Interviewer: The target is nitrogen regulatory protein P-II from Sphingomonadales: MIETTPRERIEVLVDAPLAPRLADMAEAAGITGHTLIRTESGRGRHGDWSEDLISGATAKYIFLTIANPDRAETFLQMIAPLLDSHGLVVLRSTVDVIRPERF

The starting binder is a nanobody: QVQLQESGGGLVQAGGSLRLSCAKSGRTSDLIAMGWFRQAPGKEREFVAAILWSSGHANYADSVKGRFTILRDKGMNTAYLQMNSLEPEDTAVYYCAALDLNTETGDPPLFWGQGTQVTVSS

A model of the two together, with the target as the first chain:
């Protein structure tokens, strides 16, 4: 029987220059790990973006982390001032994790 | 421009209590959160507690839950860490941290204090 524990998965679509700030904010919330997923291209409400800088668009990453609910809520409230000013797209979901001591 | 003034450390016997304080100076009102980390000799720095400035919501490391309480005084721009039931394993340098979105600098928004020593004797 595999035991699972709920955790919060947070994904933030963010311009490449802002990604280090998200890491700092996650650290401030007590979150010890994250993954940056480089995206190839996409389309948003205010235009397209691409890894190919010839178009002039800024590359975007998905900042991914999984944390207990208290730390996830803290992190989400920390980034709230950036939602409109920097156009962040933020997803939160509850996931069951295997081996929860790692999160 | 942002500076953190820490105080309240010292030597205490096991089972005792200490209260750390951290006052933020500077002209911005973009303070989002304050908290504490600690580093014991030979160990990595670890998260202790943080409090959101607007809501007052706090979260804690599992190792300190129920013993430590983080509080804030918005009027004084000061956070407090009340540490009760101290154990020798709590011995460390405690660093205050502040998350402040000071857009004028463009620098990372996380600012650190110089640290204060807490020593718990057995």
């Amino acid at each position: 029987m595999i035991e699972t524990t709920p955790r919060e998965r947070i994904e933030v679509l963010v311009d490449a220059p802002l990604a280090p700030r998200l890491a700092d904010m996650a650290e401030a919330a007590g979150i010890t790990g994250h993954t940056l997923i480089r995206t190839e291209s996409g389309r948003g409400r205010h235009g397209d973006w691409s890894e190919d800088l010839i178009s002039g668009a800024t590359a975007k990453y998905i900042f991914l982390t999984i944390a207990n609910p208290d730390r996830a809520e803290t992190f989400l409230q920390m980034i709230a001032p950036l939602l409109d000013s920097h156009g962040l797209v933020v997803l939160r979901s509850t996931v069951d994790v295997i081996r929860p001591e790692r999160f | 421009q942002v500076q953190l003034q820490e105080s309240g450390g010292g030597l205490v016997q096991a089972g005792g209590s200490l209260r750390l304080s951290c006052a933020k100076s500077g002209r911005t009102s973009d303070l989002i959160a304050m908290g504490w980390f600690r580093q014991a000799p030979g160990k990595e720095r670890e998260f202790v507690a943080a409090i959101l400035w607007s809501s007052g919501h706090a979260n804690y490391a599992d190792s300190v839950k129920g013993r430590f309480t983080i509080l804030r005084d918005k009027g004084m721009n000061t956070a407090y860490l009340q540490m009760n039931s101290l154990e020798p394993e709590d011995t460390a340098v405690y660093y205050c941290a502040a998350l402040d979105l000071n857009t004028e600098t463009g620098d990372p928004p996380l600012f650190w204090g110089q640290g204060t020593q807490v020593t718990v004797s057995s």

With residues numbered sequentially along each chain, what is the site?

Designer: It is largely helical, formed by target stretches L18 to G30 and D70 to H86. Oily side chains such as M25, M78 and L82 lie among charged and polar ones, and the binder meets them with its CDR loops and some framework. Every structure and outcome here is computed, not measured.

Interviewer: How does L99A, in the binder's CDR3, compare with the starting reference?

Designer: It ranks worse. L99 rests against target M25 and M78, and with alanine the complex cannot be placed reliably. The short side chain probably cannot reach those methionines.

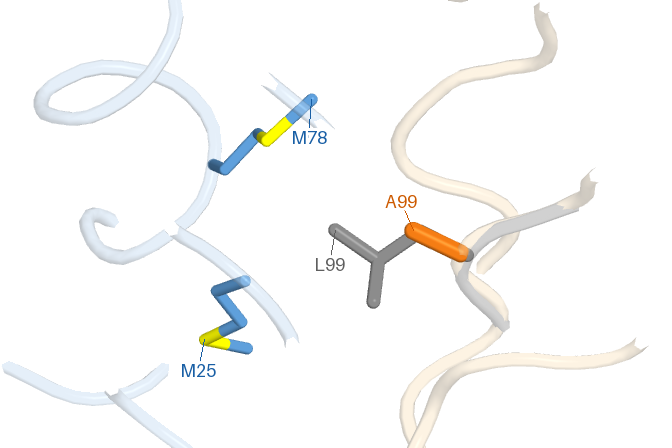
L99A beside target M25 and M78, overlaid on the reference pose, with the old side chain gray, the new one orange and target residues blue. Throughout, dashed lines are the polar contacts of just the one model drawn; the text counts only contacts that most of the models share.

Interviewer: What about L52I, in CDR2?

Designer: That variant ranks far higher and becomes the reference. Both side chains contact target T74, Q77 and M78, but the neighbours gain: binder S55 now hydrogen-bonds to Q77, and binder H57 leans on E73 and hydrogen-bonds to T74. Isoleucine branches closer to the backbone, which may settle the loop against this helix.

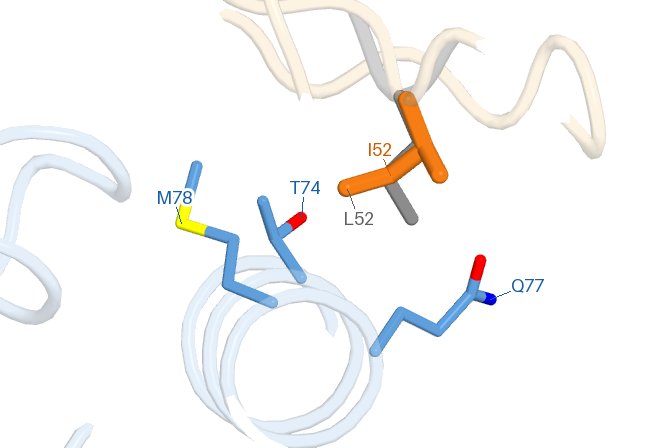
L52I with target T74, Q77 and M78.

Interviewer: And G106Q, in CDR3?

Designer: It ranks better and is carried forward. Glycine only grazes target R21. Glutamine lies against target S85 and hydrogen-bonds to it, with a backbone hydrogen bond to H86 as well, while binder P108 gains target L82. A polar side chain seems to suit this polar edge of the site.

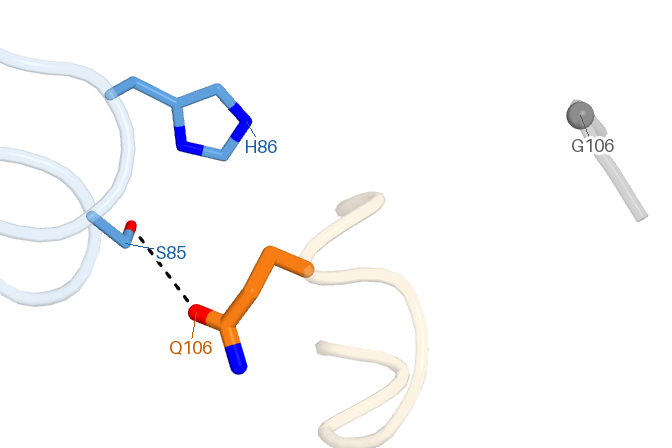
G106Q with target S85 and H86, the old binder overlaid on the new pose.

Interviewer: What does A50F, in CDR2, do?

Designer: The variant ranks far worse. Alanine just brushes target A28, and phenylalanine leaves no dependable model of the complex. I infer that there is too little room for a ring.

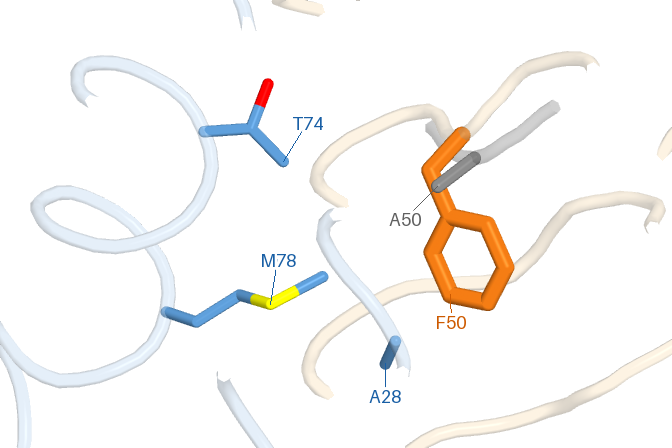
A50F with target A28, T74 and M78.

Interviewer: How does D30R, in CDR1, fare?

Designer: It ranks lower. The aspartate has no lasting partner on the target, whereas arginine reaches target P81, and binder P109 and L110 gain contacts along the helix from R21 to E27. But binder Q106 loses target S85, and framework F37 loses target A28. The losses apparently outweigh the gains.

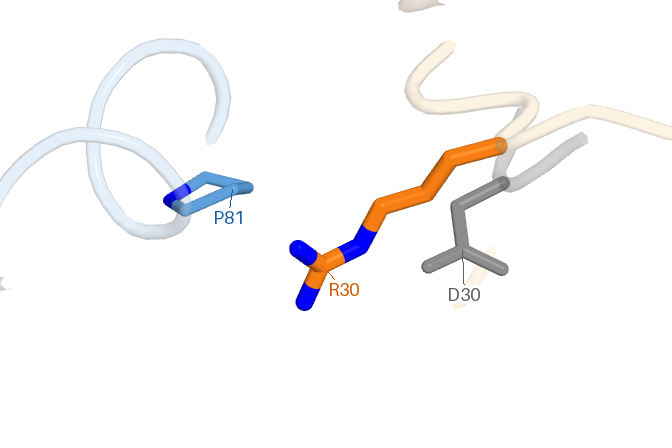
D30R with target P81.

Interviewer: Suppose I32F and A33L in CDR1 come together with L101Y in CDR3.

Designer: Together they rank far worse. In the reference, I32 contacts target M78 and P81, A33 also meets M78, and L101 skims P81 and L82. The variant has no trustworthy placement. Larger side chains may crowd this patch, though no single change can be blamed.

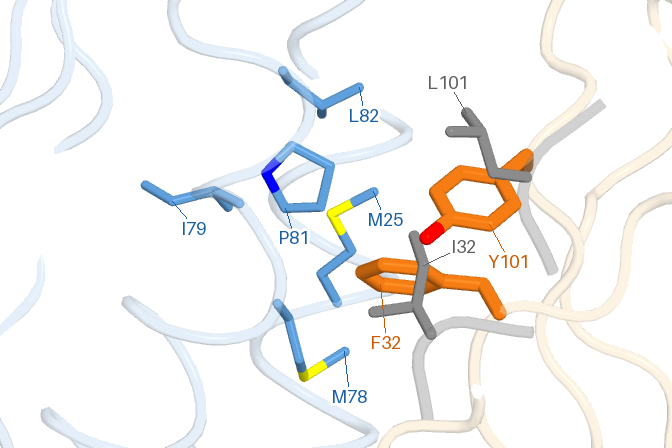
I32F and L101Y with target M25, M78, I79, P81 and L82.

Interviewer: And I32F with L101E and L110H, the last two in CDR3?

Designer: This variant also ranks far lower, and its position on the target is uncertain. Besides enlarging I32, it puts a charge near oily target L82 and replaces a leucine that lies against target D24 and A28. Both variants containing I32F fare badly, but neither isolates it.

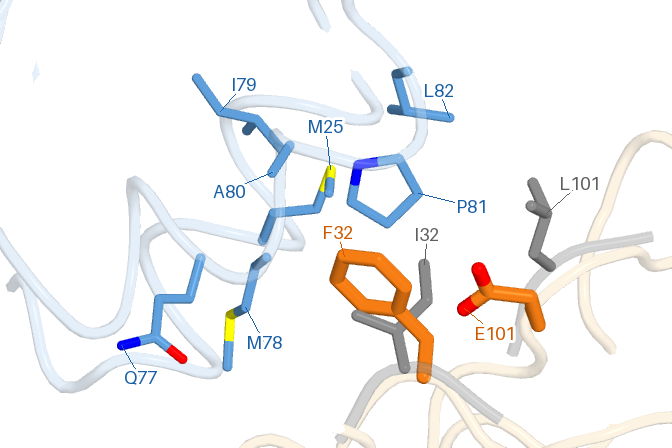
I32F and L101E overlaid on the reference pose, with target M25 and Q77 through L82.

Interviewer: What happens with D107E, in CDR3?

Designer: It ranks worse. D107 forms a salt bridge with target R21, while glutamate hardly meets that arginine. Binder T105 and P109 pick up R21 and L101 settles against target L82, but binder I52 loses target T74 and Q106 loses S85. The charge is unchanged, so the extra length probably spoils the geometry.

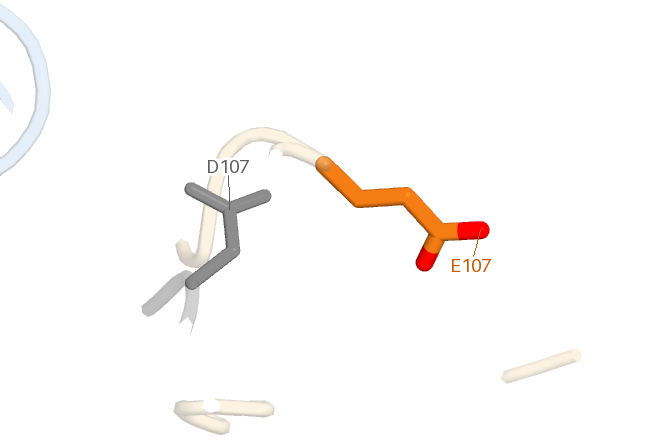
D107E, the old binder overlaid on the new pose, with no target residue near enough to be drawn.

Interviewer: Where does H57Q, in CDR2, come out?

Designer: It ranks lower than the reference. Histidine lies along target E73, T74 and Q77 and hydrogen-bonds to T74. Glutamine offers only a hydrogen bond to Q77. That suggests the flat ring's coverage of the helix is valuable.

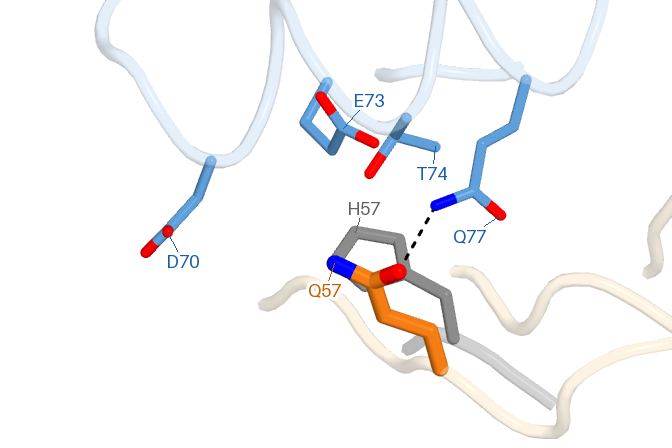
H57Q with target D70, E73, T74 and Q77.

Interviewer: What about L101Y on its own?

Designer: Alone, it ranks worse. Where leucine only skims target P81 and L82, tyrosine presses on L82 and hydrogen-bonds to S85. However, binder Q106 loses its hold on S85, and binder P108 trades target L18 for M25. Tyrosine seems to compete for a partner that is already well served.

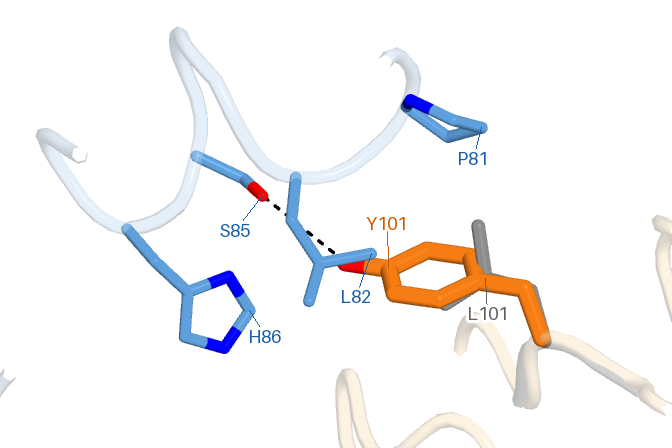
L101Y with target P81, L82, S85 and H86.

Interviewer: How do S29V in CDR1, H57R and Q106K do together?

Designer: The combination ranks far lower. Binder position 29 stays off the target either way. Arginine at 57 keeps target E73 and Q77 but loses T74, and lysine at 106 gives up S85 and H86. Although binder L101 gains target L82, the D107 salt bridge disappears, and P108 loses L18 and L82. Much of CDR3 appears to loosen, but the changes cannot be judged separately.

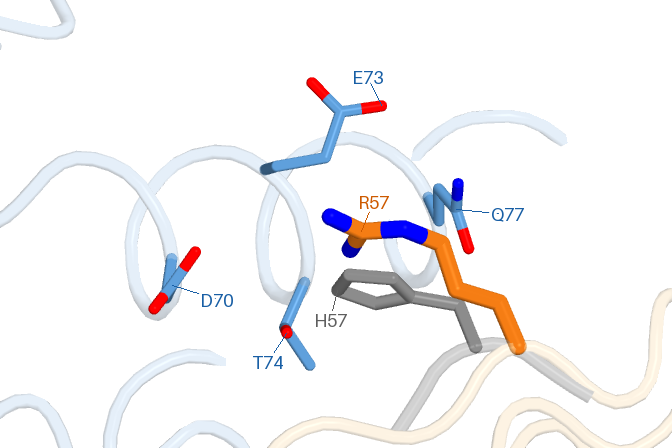
H57R with target D70, E73, T74 and Q77.

Interviewer: And L99N?

Designer: It ranks far worse, with no reliable arrangement of the complex. Asparagine is close to leucine in size, but it would put a polar amide against target M25 and M78. Taken with the alanine variant, this suggests the position needs both reach and hydrophobic character.

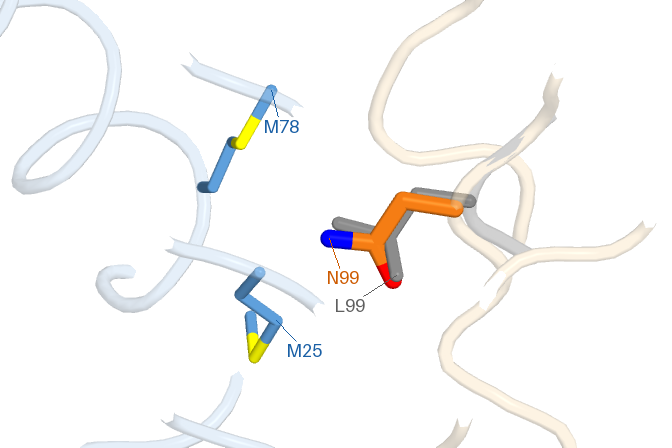
L99N overlaid on the reference pose, with target M25 and M78.

Interviewer: What comes of H57F with T103R and P109R, both in CDR3?

Designer: This variant ranks higher, and all three changes enter the reference. Phenylalanine covers target D70, E73 and T74, giving up histidine's contact with Q77 and its hydrogen bond to T74. Binder position 103 has no persistent contact before or after. R109 lies against target R21, which proline only grazed, despite bringing like charges together. Binder P108 gains target M25 and a backbone hydrogen bond to R21. Closer packing may offset the repulsion, but no one change can take the credit.

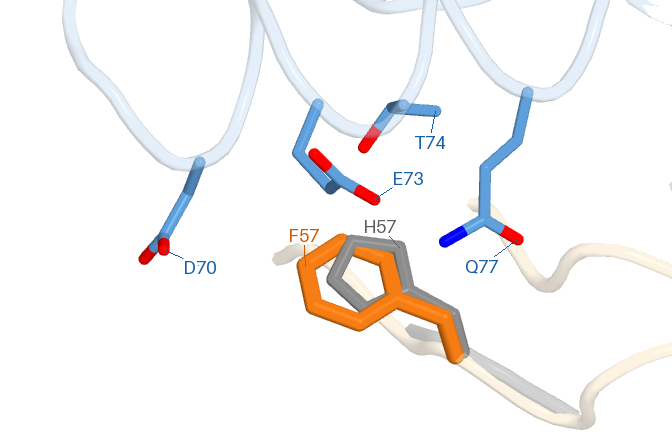
H57F with target D70, E73, T74 and Q77.

Interviewer: What about L99G, Q106I and L110I, all in CDR3?

Designer: They rank far lower, and the binder finds no convincing placement. Glycine removes the side chain that meets target M25 and M78, isoleucine at 106 brings an oily group to S85 and H86, and the change at 110 reshapes the contact with D24 and A28. The other changes at 99 make glycine a suspect, though it is not isolated here.

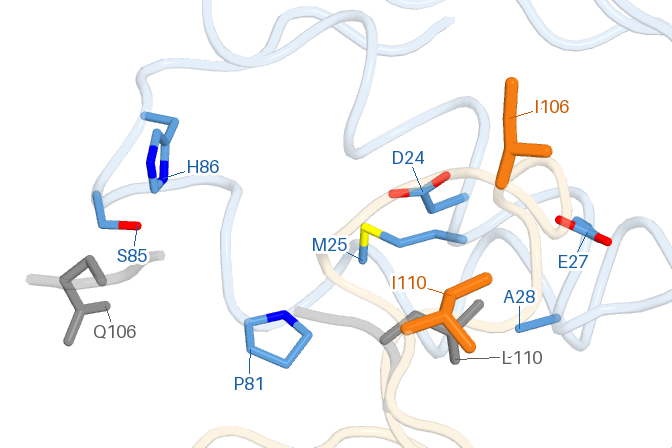
Q106I and L110I overlaid on the reference pose, with target D24, M25, E27, A28, P81, S85 and H86.

Interviewer: How do I52L, L101Y and P108Y compare with the reference?

Designer: That variant ranks far worse. Leucine at 52 keeps the same target partners, and Y101 makes no stable contact. Binder P108 nestles among target L18, R21, M25 and L82, with a backbone hydrogen bond to R21, whereas tyrosine retains only M25 and L82. Binder A33, F37 and Q106 also lose contacts. Compact, rigid proline may fit better, but the other two changes are already unfavorable in earlier comparisons.

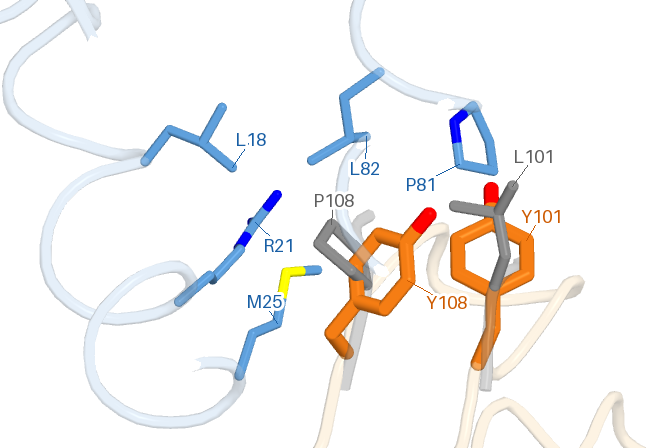
P108Y and L101Y with target L18, R21, M25, P81 and L82.

Interviewer: And I52L, F57H and Q106G?

Designer: Restoring those starting residues ranks far lower. Position 52 again keeps its partners, but H57 only brushes target T74, and G106 only grazes L82 and H86. Binder S55 loses its hydrogen bond to target Q77, A33 loses M78 and F37 loses A28, while framework F47 gains R71. This fits the idea that isoleucine helps seat CDR2, without separating the three effects.

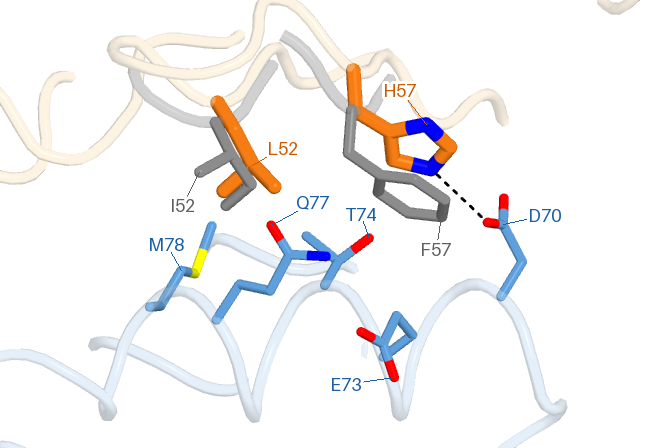
I52L and F57H with target D70, E73, T74, Q77 and M78.

Interviewer: What does Q106H do?

Designer: It ranks about the same, so the reference keeps glutamine. Both side chains lie against target S85, with the same backbone hydrogen bond to H86. Glutamine's earlier hydrogen bond to S85 is already absent in this reference, so a comparable polar side chain can apparently stand in.

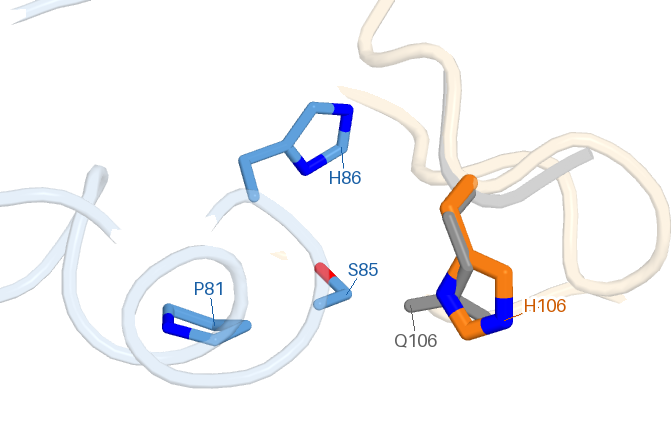
Q106H with target P81, S85 and H86.

Interviewer: Which design is best overall?

Designer: The one carrying L52I, H57F, T103R, G106Q and P109R. It ranks far higher than the start, and its interface is predicted with confidence.

Its sequence is: QVQLQESGGGLVQAGGSLRLSCAKSGRTSDLIAMGWFRQAPGKEREFVAAIIWSSGFANYADSVKGRFTILRDKGMNTAYLQMNSLEPEDTAVYYCAALDLNRETQDPRLFWGQGTQVTVSS

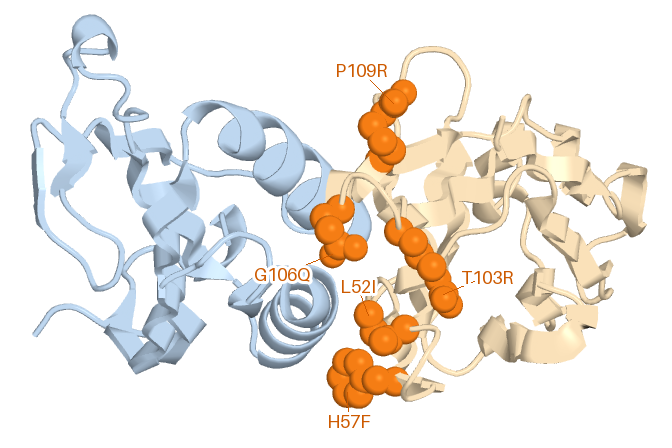
The final complex, with the target pale blue, the binder pale orange and side chains that differ from the start as orange spheres.

Interviewer: What does this target want from a binder?

Designer: The predictions favor a snug hydrophobic centre, with binder L99 against target M25 and M78, I32 and A33 beside M78, and a small residue at 50. In CDR2, they favor isoleucine at 52 and a ring at 57 along the helix bearing T74, with S55 hydrogen-bonding to target Q77. Binder F37, F47 and N59 cover target E27 to G30, and framework K65 pairs with target D70, though none of these binder positions is varied.

In CDR3, they favor glutamine or histidine at 106 beside target S85 and H86, and aspartate at 107 for the salt bridge to R21. The best design also keeps P108 among target L18, M25 and L82, and L110 against D24 and A28. Its arginines at 103 and 109 have no separately established benefit.

The predictions argue against shrinking position 99 or making it polar, adding bulk at 50, lengthening D107, and probably crowding 32 and 33. They also disfavor arginine at 30 and tyrosine at 101, whose new contacts come at the cost of existing ones.